# Designing a minibinder against RecX

The target is the regulatory protein RecX from Chitinophagia, or possibly one domain of it. Its binding site is a mostly helical surface near the end of the chain, faced by a 92-residue helical minibinder.

Target sequence: MKKIKLGKEQAIQRIRHFCAYQERAQQEVRDRLYELGMTKSEVEEILSDLISDTFLNEERFAIQFAGGHFKIKQWGRLKIQYALQQKRVSPVNIKKALKSINDSEYRKVMEALATKKWSTLKGERGLSRMAKTQSFLHQRGFEPALMQSFLQQLHKGK

Starting binder: MSEEIRKRLLETVIEADKEAKTEEEKLAYALIYQLLYLSNFPSAKKEIYEQLKGISKEVVEKALEVVREKLKNPEDKEVFEEFIEEVLKELS

Folding the sequences together gives this model.
């Protein structure tokens, strides 16, 4: 059974509501419009109008995405960057989003996670304990070079 | 180097570290580990090399040799030989 495609005006109303509900990546909006039966030319026209009317803003999306994933999920910048790249956010807006994360708060979360992980490894040899702590933070997206100094402090304090 | 080789090298350093008896030896293995881990972050390695320069050259060379002796895979050995050359050049 073929699905009945929405008319263009009906699709515009649906997509405006979709964007109003939460910030969206442009690719999410494109995918949704295709699901609603729009052609490529209609999708690009509607997308351009959404941007002009400020229903859609890639920078705003990226900044909100970065802040939310850092604060709620405690993701490091590398993981946030990868996720934004998968959503096809431009490099310029990814850079702005990562820069919008407060550096002092970022370090505090990273160090708290490192200290917590380190404490679970009591009794391990110093190198093994440091290596496991580093891997844990790296997998969460924290930059290994940024954490090196703090890991060395933990290692020295044993 | 490939991620797979790097992982095996890092695991081998951890195994070699088990033979460390002095704090200087343990520090050497930790710094070697960090150099391998941060192979894609050249700017971060400067501080590590400064700390390696504070360790006896004989201790660093022995630590590198212990790691080399534990490597089983010929490809890993070849990559690690290049790493040894890089480290010793930086320390000279």
């Amino acid at each position: 059974m073929k699905k009945i495609k929405l008319g263009k005006e009906q699709a515009i109303q649906r997509i405006r509501h979709f964007c109003a509900y939460q910030e969206r990546a442009q690719q999410e909006v494109r995918d949704r419009l295709y699901e609603l039966g729009m052609t490529k030319s209609e999708v690009e026209e509607i997308l351009s109008d959404l941007i002009s009317d400020t229903f859609l803003n890639e920078e705003r999306f990226a900044i909100q995405f970065a802040g939310g994933h850092f604060k709620i999920k405690q993701w490091g910048r590398l993981k946030i960057q990868y996720a934004l790249q998968q959503k096809r956010v431009s490099p310029v807006n990814i850079k702005k989003a990562l820069k919008s994360i407060n550096d002092s708060e970022y370090r505090k979360v990273m160090e708290a996670l490192a200290t917590k992980k380190w404490s679970t490894l009591k009794g391990e040899r110093g190198l093994s304990r440091m290596a496991k702590t580093q891997s844990f933070l790296h997998q969460r997206g924290f930059e290994p070079a940024l954490m090196q100094s703090f890991l060395q402090q933990l290692h020295k304090g044993k | 180097m490939s991620e797979e080789i790097r992982k095996r090298l890092l695991e081998t350093v951890i195994e070699a570290d088990k033979e460390a008896k002095t704090e200087e030896e343990k520090l050497a293995y930790a710094l070697i580990y960090q150099l391998l881990y941060l192979s894609n972050f050249p700017s971060a390695k400067k501080e590590i090399y400064e700390q390696l320069k504070g360790i006896s050259k004989e201790v660093v060379e022995k630590a590198l040799e212990v790691v080399r002796e534990k490597l089983k895979n010929p490809e890993d050995k070849e990559v690690f030989e290049e790493f040894i050359e890089e480290v010793l050049k930086e320390l000279s």

All structures here are predicted, and every verdict on binding is computed from them rather than measured. Each trial is compared with the parent sequence, meaning the best design so far. Residues numbered above 100 belong to the target, and the rest to the binder.

## Trial 1: V13T and I48Y

Binder Val13 only grazes target Leu127, as Ile48 does Gln148. Does the V13T, I48Y variant gain or lose predicted affinity?

Result: It loses a great deal, and no reliable bound pose emerges. Such faint original contacts do not explain the loss.

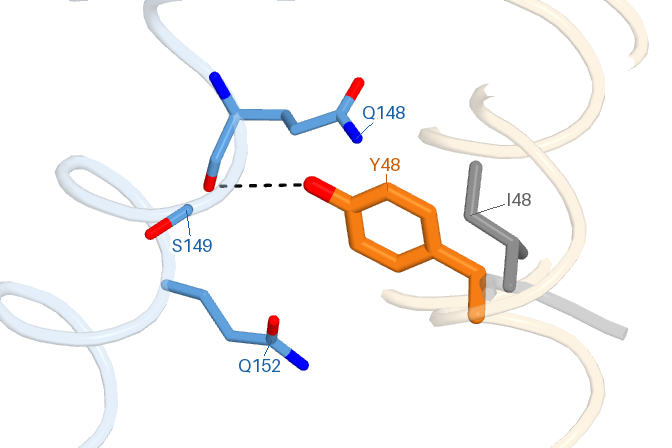
I48Y is shown with the old side chain in gray, the new one in orange, and target Gln148, Ser149 and Gln152 in blue. Here and below, any dashes link polar atoms that lie close in one sampled model; only those that persist from model to model count as bonds in the text.

## Trial 2: K26N and Y33V

Binder Lys26 sits near the similarly charged Arg125, while Tyr33 rests against Leu127 and Ala131. Is predicted binding weaker or stronger with K26N and Y33V?

Result: Much weaker, with no dependable placement. Valine may be too short to replace the ring's packing, though neither replacement is tested alone.

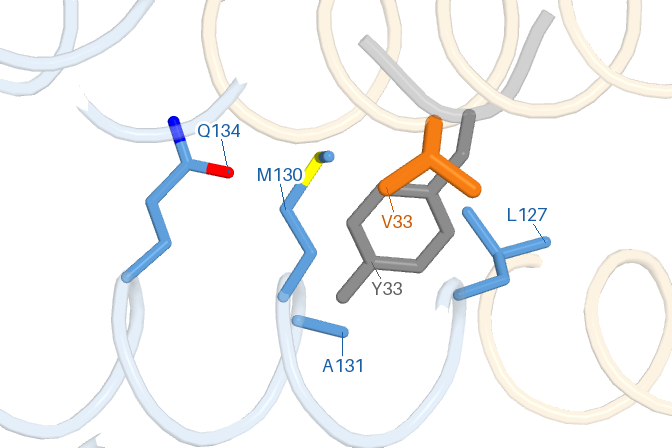
Y33V appears beside target Leu127, Met130, Ala131 and Gln134.

## Trial 3: Q34M and L38F

In the binder's second helix, Gln34 meets Met130 and Leu38 lies against Pro144, Ala145 and Gln148. Would Q34M and L38F strengthen the modelled grip?

Result: No, they weaken it sharply, leaving the pose uncertain. Losing a polar amide or adding a bulky ring could be responsible.

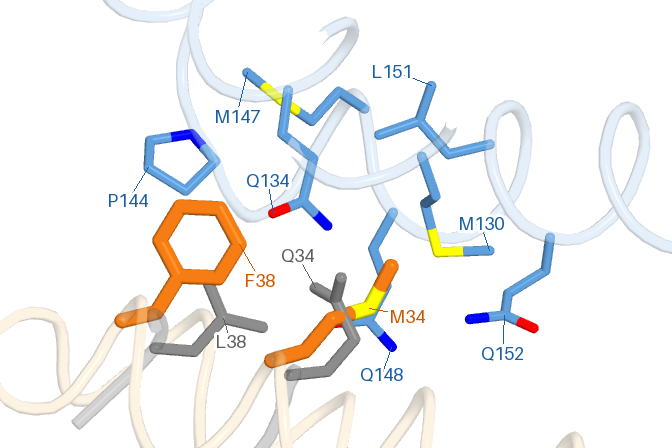
Q34M and L38F are drawn with target residues including Met130, Pro144 and Gln148.

## Trial 4: E23D and Y37E

Binder Glu23 forms a salt bridge with Lys158. Tyr37 contacts Gln134, His138 and Pro144, hydrogen bonding to the histidine. Does predicted binding survive E23D and Y37E intact?

Result: No, it falls steeply, and no clear pose remains. Aspartate shortens the reach toward Lys158, and glutamate may put charge on a surface that prefers neutral partners.

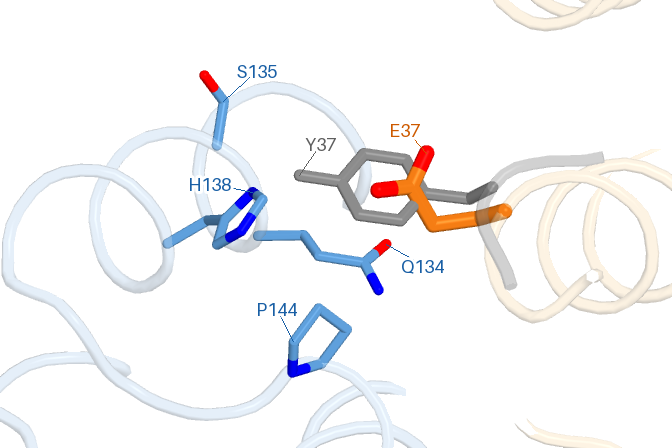
Y37E faces target Gln134, His138 and Pro144.

## Trial 5: D17V and Y33E

In the binder's first helix, Asp17 holds Arg125 through a salt bridge and a backbone hydrogen bond, and touches Leu127. Tyr33 covers Leu127 and Ala131. Are D17V and Y33E predicted to be favourable for binding?

Result: No, they are highly unfavourable, giving no trustworthy pose. Removing a charge pair while placing an acid beside nonpolar residues is a plausible cause.

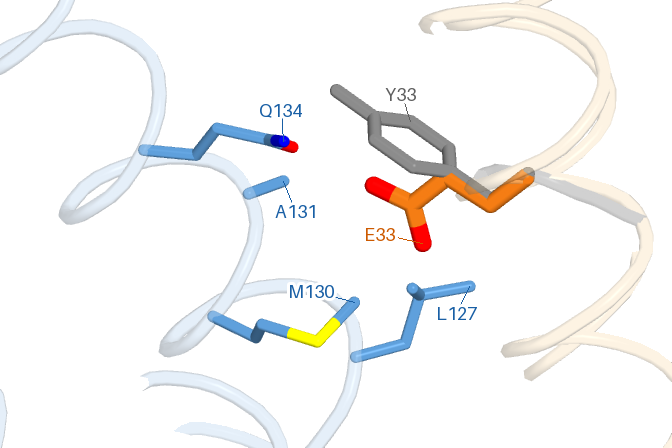
Y33E is overlaid on the parent's pose near target Leu127 and Ala131.

## Trial 6: D17V and Y37D

Binder Asp17 pairs with Arg125, and Tyr37 spans Gln134, His138 and Pro144. Is modelled binding impaired by D17V and Y37D?

Result: Yes, severely, and the binder finds no settled position. Valine cannot form the salt bridge, and partly burying aspartate at 37 may be costly.

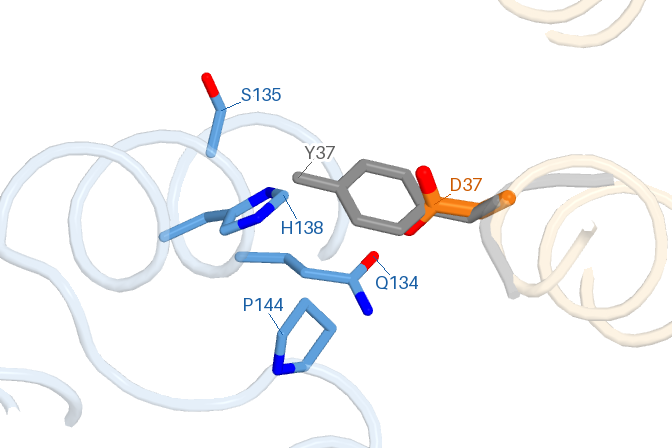
Y37D is overlaid on the parent's pose near target Gln134, His138 and Pro144.

## Trial 7: Y37L and L38E

Binder Tyr37 and Leu38 share Pro144, with Tyr37 also reaching His138 and Leu38 reaching Ala145. Do Y37L and L38E raise or lower expected affinity?

Result: They lower it greatly, leaving no convincing pose. One likely burden is the charged glutamate where leucine supplies nonpolar packing.

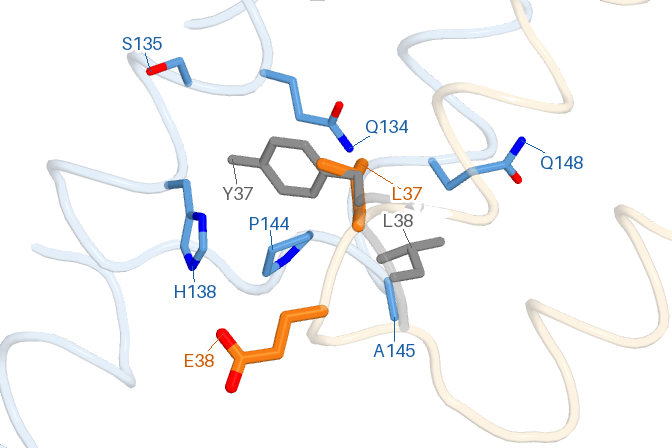
Y37L and L38E are superimposed on the parent's pose beside target His138, Pro144 and Ala145.

## Trial 8: Y37F and Q51E

Binder Tyr37 hydrogen bonds to His138, and Gln51, in the third helix, to Gln152. Is the modelled interaction weaker or stronger with Y37F and Q51E?

Result: Weaker. Phe37 keeps the ring's packing, Glu51 forms a salt bridge with Lys156, Phe41 meets Pro144, and Lys26 no longer sits close to Arg125. Both original hydrogen bonds disappear, however, which may outweigh those gains.

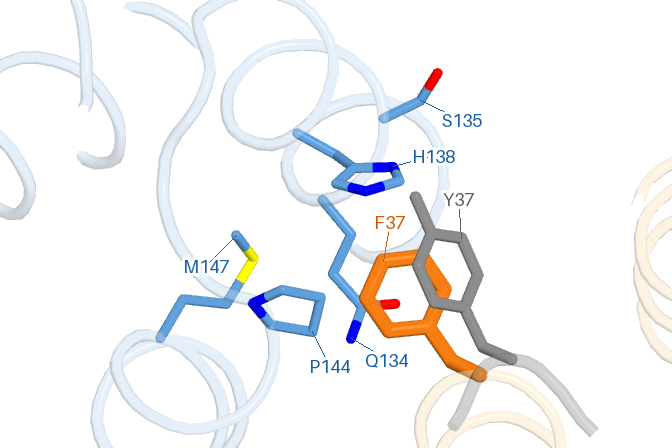
Y37F is shown with target Gln134, His138 and Pro144.

## Trial 9: Y29E and Y37F

Binder Tyr29 brushes Leu127, while Tyr37 bonds to His138. Would Y29E and Y37F tighten the predicted hold?

Result: No, it loosens drastically, with no reliable pose. Y37F retains a pose in trial 8, so the acid near Leu127 is suspect, although the two variants also differ at 51.

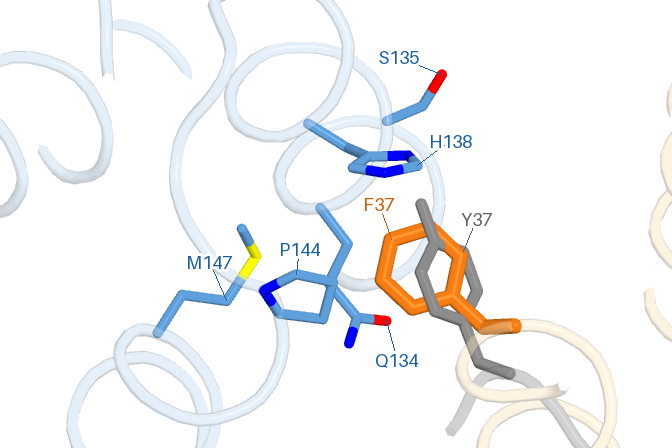
Y37F sits among target Gln134, His138, Pro144 and Met147.

## Trial 10: A30L and Y37T

Binder Ala30, in the second helix, scarcely reaches Leu127, Met130 and His155. Tyr37 lies against Gln134, His138 and Pro144. Does computed binding withstand A30L and Y37T?

Result: Yes, and it improves, so both replacements enter the parent sequence. Leu30 packs against all three of its target neighbours, while Thr37 makes only glancing contacts. Gln34 gains a hydrogen bond to the backbone of Gln148. Asp17 trades its bonds with Arg125 for one to the backbone of Leu127, and Ile14 leaves Leu127. Leucine plausibly fills space that alanine leaves empty, though the smaller residue at 37 may also help the helix settle.

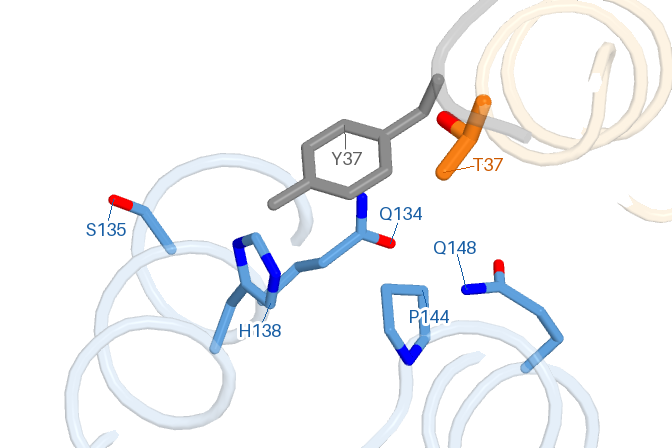
Y37T is drawn beside target Gln134, His138, Pro144 and Gln148.

## Trial 11: L31K and L38Q

Binder Leu31 lightly touches Gln152, and Leu38 rests on Pro144, Ala145 and Gln148. Do the predictions count L31K and L38Q as favourable for binding?

Result: No, they are strongly unfavourable, and the pose becomes unclear. Glutamine may be too polar for the patch under Leu38, though the added lysine could also contribute.

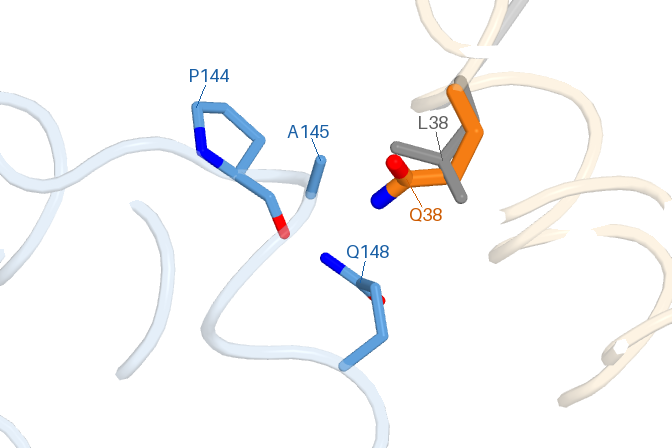
L38Q is laid over the parent's pose beside target Pro144, Ala145 and Gln148.

## Trial 12: E23Q and L30V

Binder Glu23 now only skims Lys158, while Leu30 contacts Leu127, Met130 and His155. Do E23Q and L30V impair predicted binding?

Result: Yes, greatly. Gln23 has no lasting contact and Val30 keeps only Met130, although Ile14 regains Leu127. Valine, like alanine, seems too short to span this patch.

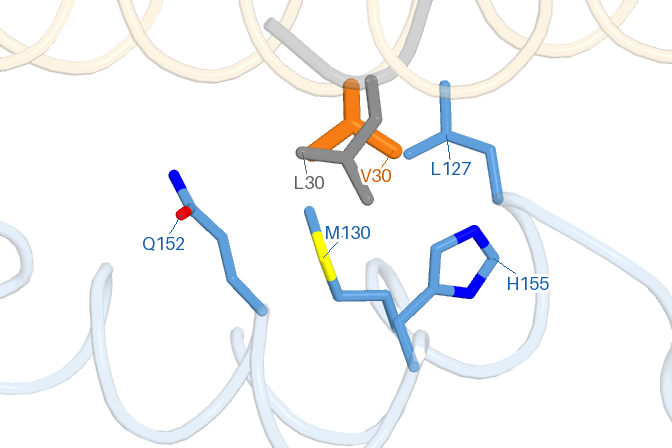
L30V appears with target Leu127, Met130 and His155.

## Trial 13: D17M and Q51K

Binder Asp17 touches Leu127 and hydrogen bonds to its backbone, while Gln51 bonds to Gln152. Is computed affinity gained or lost with D17M and Q51K?

Result: Much is lost, along with any dependable pose. Methionine cannot reproduce aspartate's polar bonding, and Lys51 may be repelled by target Lys156.

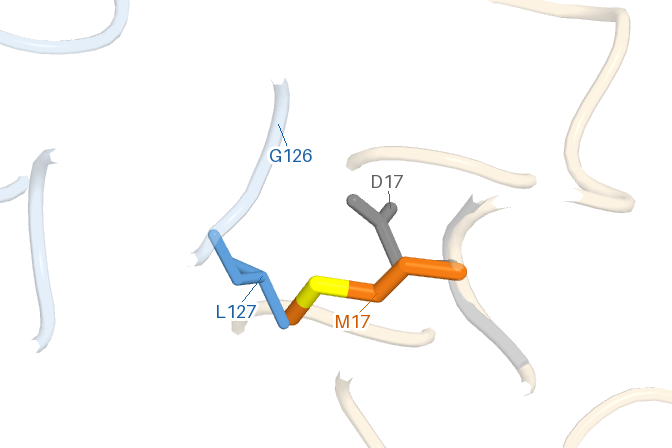
D17M is overlaid on the parent's pose next to target Gly126 and Leu127.

## Trial 14: K26E and K45A

Neither Lys26, in the binder's second helix, nor Lys45, in its third, contacts the target consistently in this parent. Is predicted binding weaker or stronger with K26E and K45A?

Result: Stronger, and both replacements join the parent sequence. Glu26 forms a salt bridge with Arg125, while Ala45 has no regular partner. Ile14 now meets Leu127 and Ala131, and Asp17 exchanges its hydrogen bond with Leu127 for a backbone one with Arg125. Leu30 stops packing against Leu127, as Gln34 does against Gln148. The new charge pair is the likeliest explanation, but K45A cannot be ruled out.

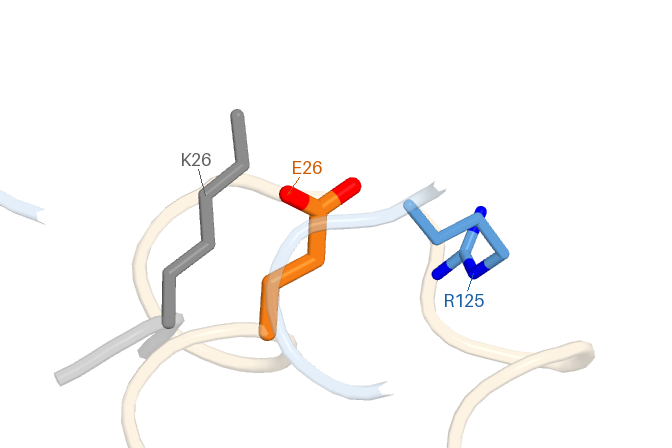
K26E is shown with target Arg125.

## Trial 15: D17W and L38T

Binder Asp17 bonds to Arg125 and touches Leu127, while Leu38 lies against Ala145 and Gln148. Would D17W and L38T improve the modelled grip?

Result: No, it is far weaker, with no credible pose. Bulky tryptophan forfeits the salt bridge and threonine offers less nonpolar surface, so either could be at fault.

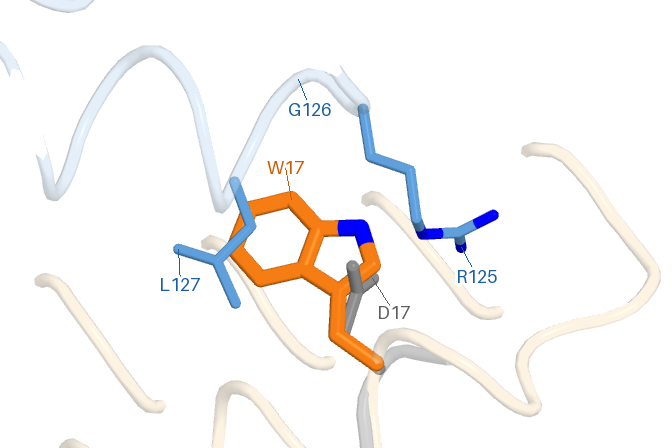
D17W is superimposed on the parent's pose near target Arg125, Gly126 and Leu127.

## Trial 16: L30M and T37Y

Binder Leu30 meets Met130 and His155, while Thr37 just grazes Gln134, Pro144 and Gln148. Does predicted binding come through L30M and T37Y intact?

Result: No, it weakens. Met30 keeps both partners, and Tyr37 recovers its original packing and its hydrogen bond to His138. However, Ile14 loses Ala131 and Gln34 loses its bond to the backbone of Gln148. That bond appears with Thr37 and vanishes here, suggesting that tyrosine's local contacts carry a cost elsewhere, though methionine may share the blame.

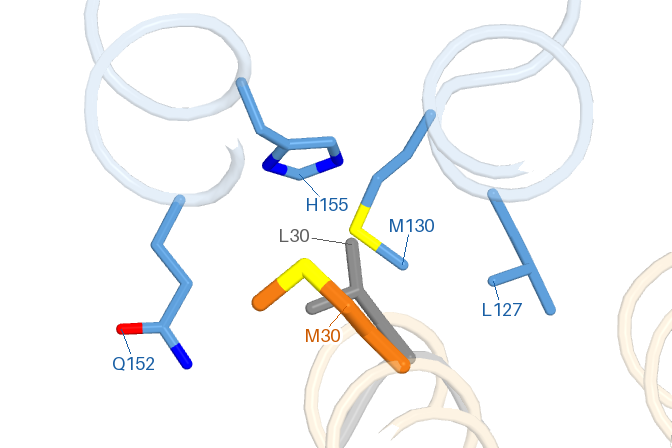
L30M is drawn among target Leu127, Met130, Gln152 and His155.

## Trial 17: Q34L and T37N

Binder Gln34 rests against Met130 and Gln152, and hydrogen bonds to Gln152 and to both the side chain and backbone of Gln148. Thr37 makes only faint contacts. Are Q34L and T37N expected to favour binding?

Result: No, they are very unfavourable. Leu34 packs against Gln148 and Gln152 without hydrogen bonds. Asn37 bonds to Gln134 and Leu30 regains Leu127, but these gains probably cannot replace the glutamine's network.

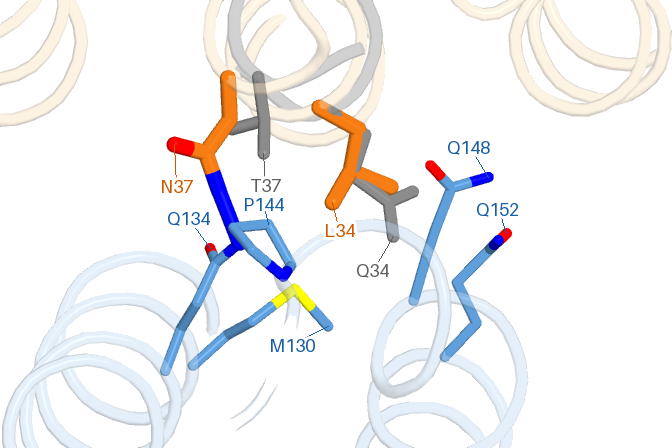
Q34L and T37N appear with target Gln134, Gln148 and Gln152.

## The final design

The best design carries A30L and Y37T from trial 10, plus K26E and K45A from trial 14. It is predicted to bind far better than the starting binder, with a confidently modelled interface.

Final binder: MSEEIRKRLLETVIEADKEAKTEEEELAYLLIYQLLTLSNFPSAAKEIYEQLKGISKEVVEKALEVVREKLKNPEDKEVFEEFIEEVLKELS

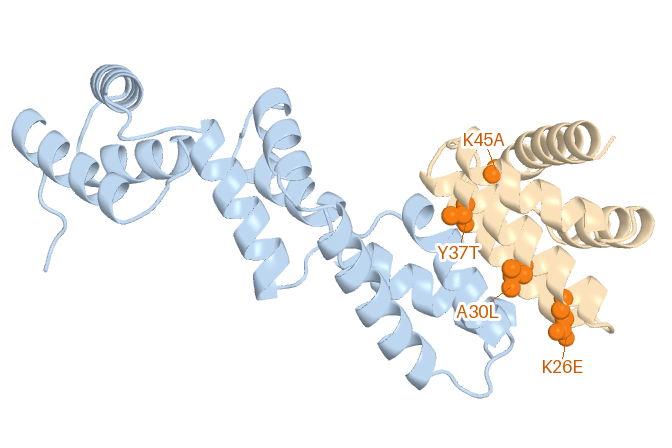
The final complex shows the target in pale blue and the binder in pale orange, with side chains that differ from the start as orange spheres.

## What does this target want from a binder?

The predictions favour acidic side chains at binder positions 17 and 26, both pairing with target Arg125. Beside them, Ile14 and Tyr33 cover the nonpolar Leu127 and Ala131, and leucine at 30 has the reach for Met130 and His155. Glutamines at 34 and 51 supply hydrogen bonds to the polar patch of Gln148 and Gln152, while Leu38 and the loop residue Phe41 cover Ala145. At 37, small, neutral threonine is favoured in combination with Leu30, even though tyrosine touches more of the target.

The predictions disfavour variants with a hydrophobic residue at 17 or 34, a short one at 30, valine or glutamate at 33, an acid at 37, a polar or aromatic residue at 38, or a charge at 51. Because every trial pairs two replacements, these preferences for single positions remain inferences.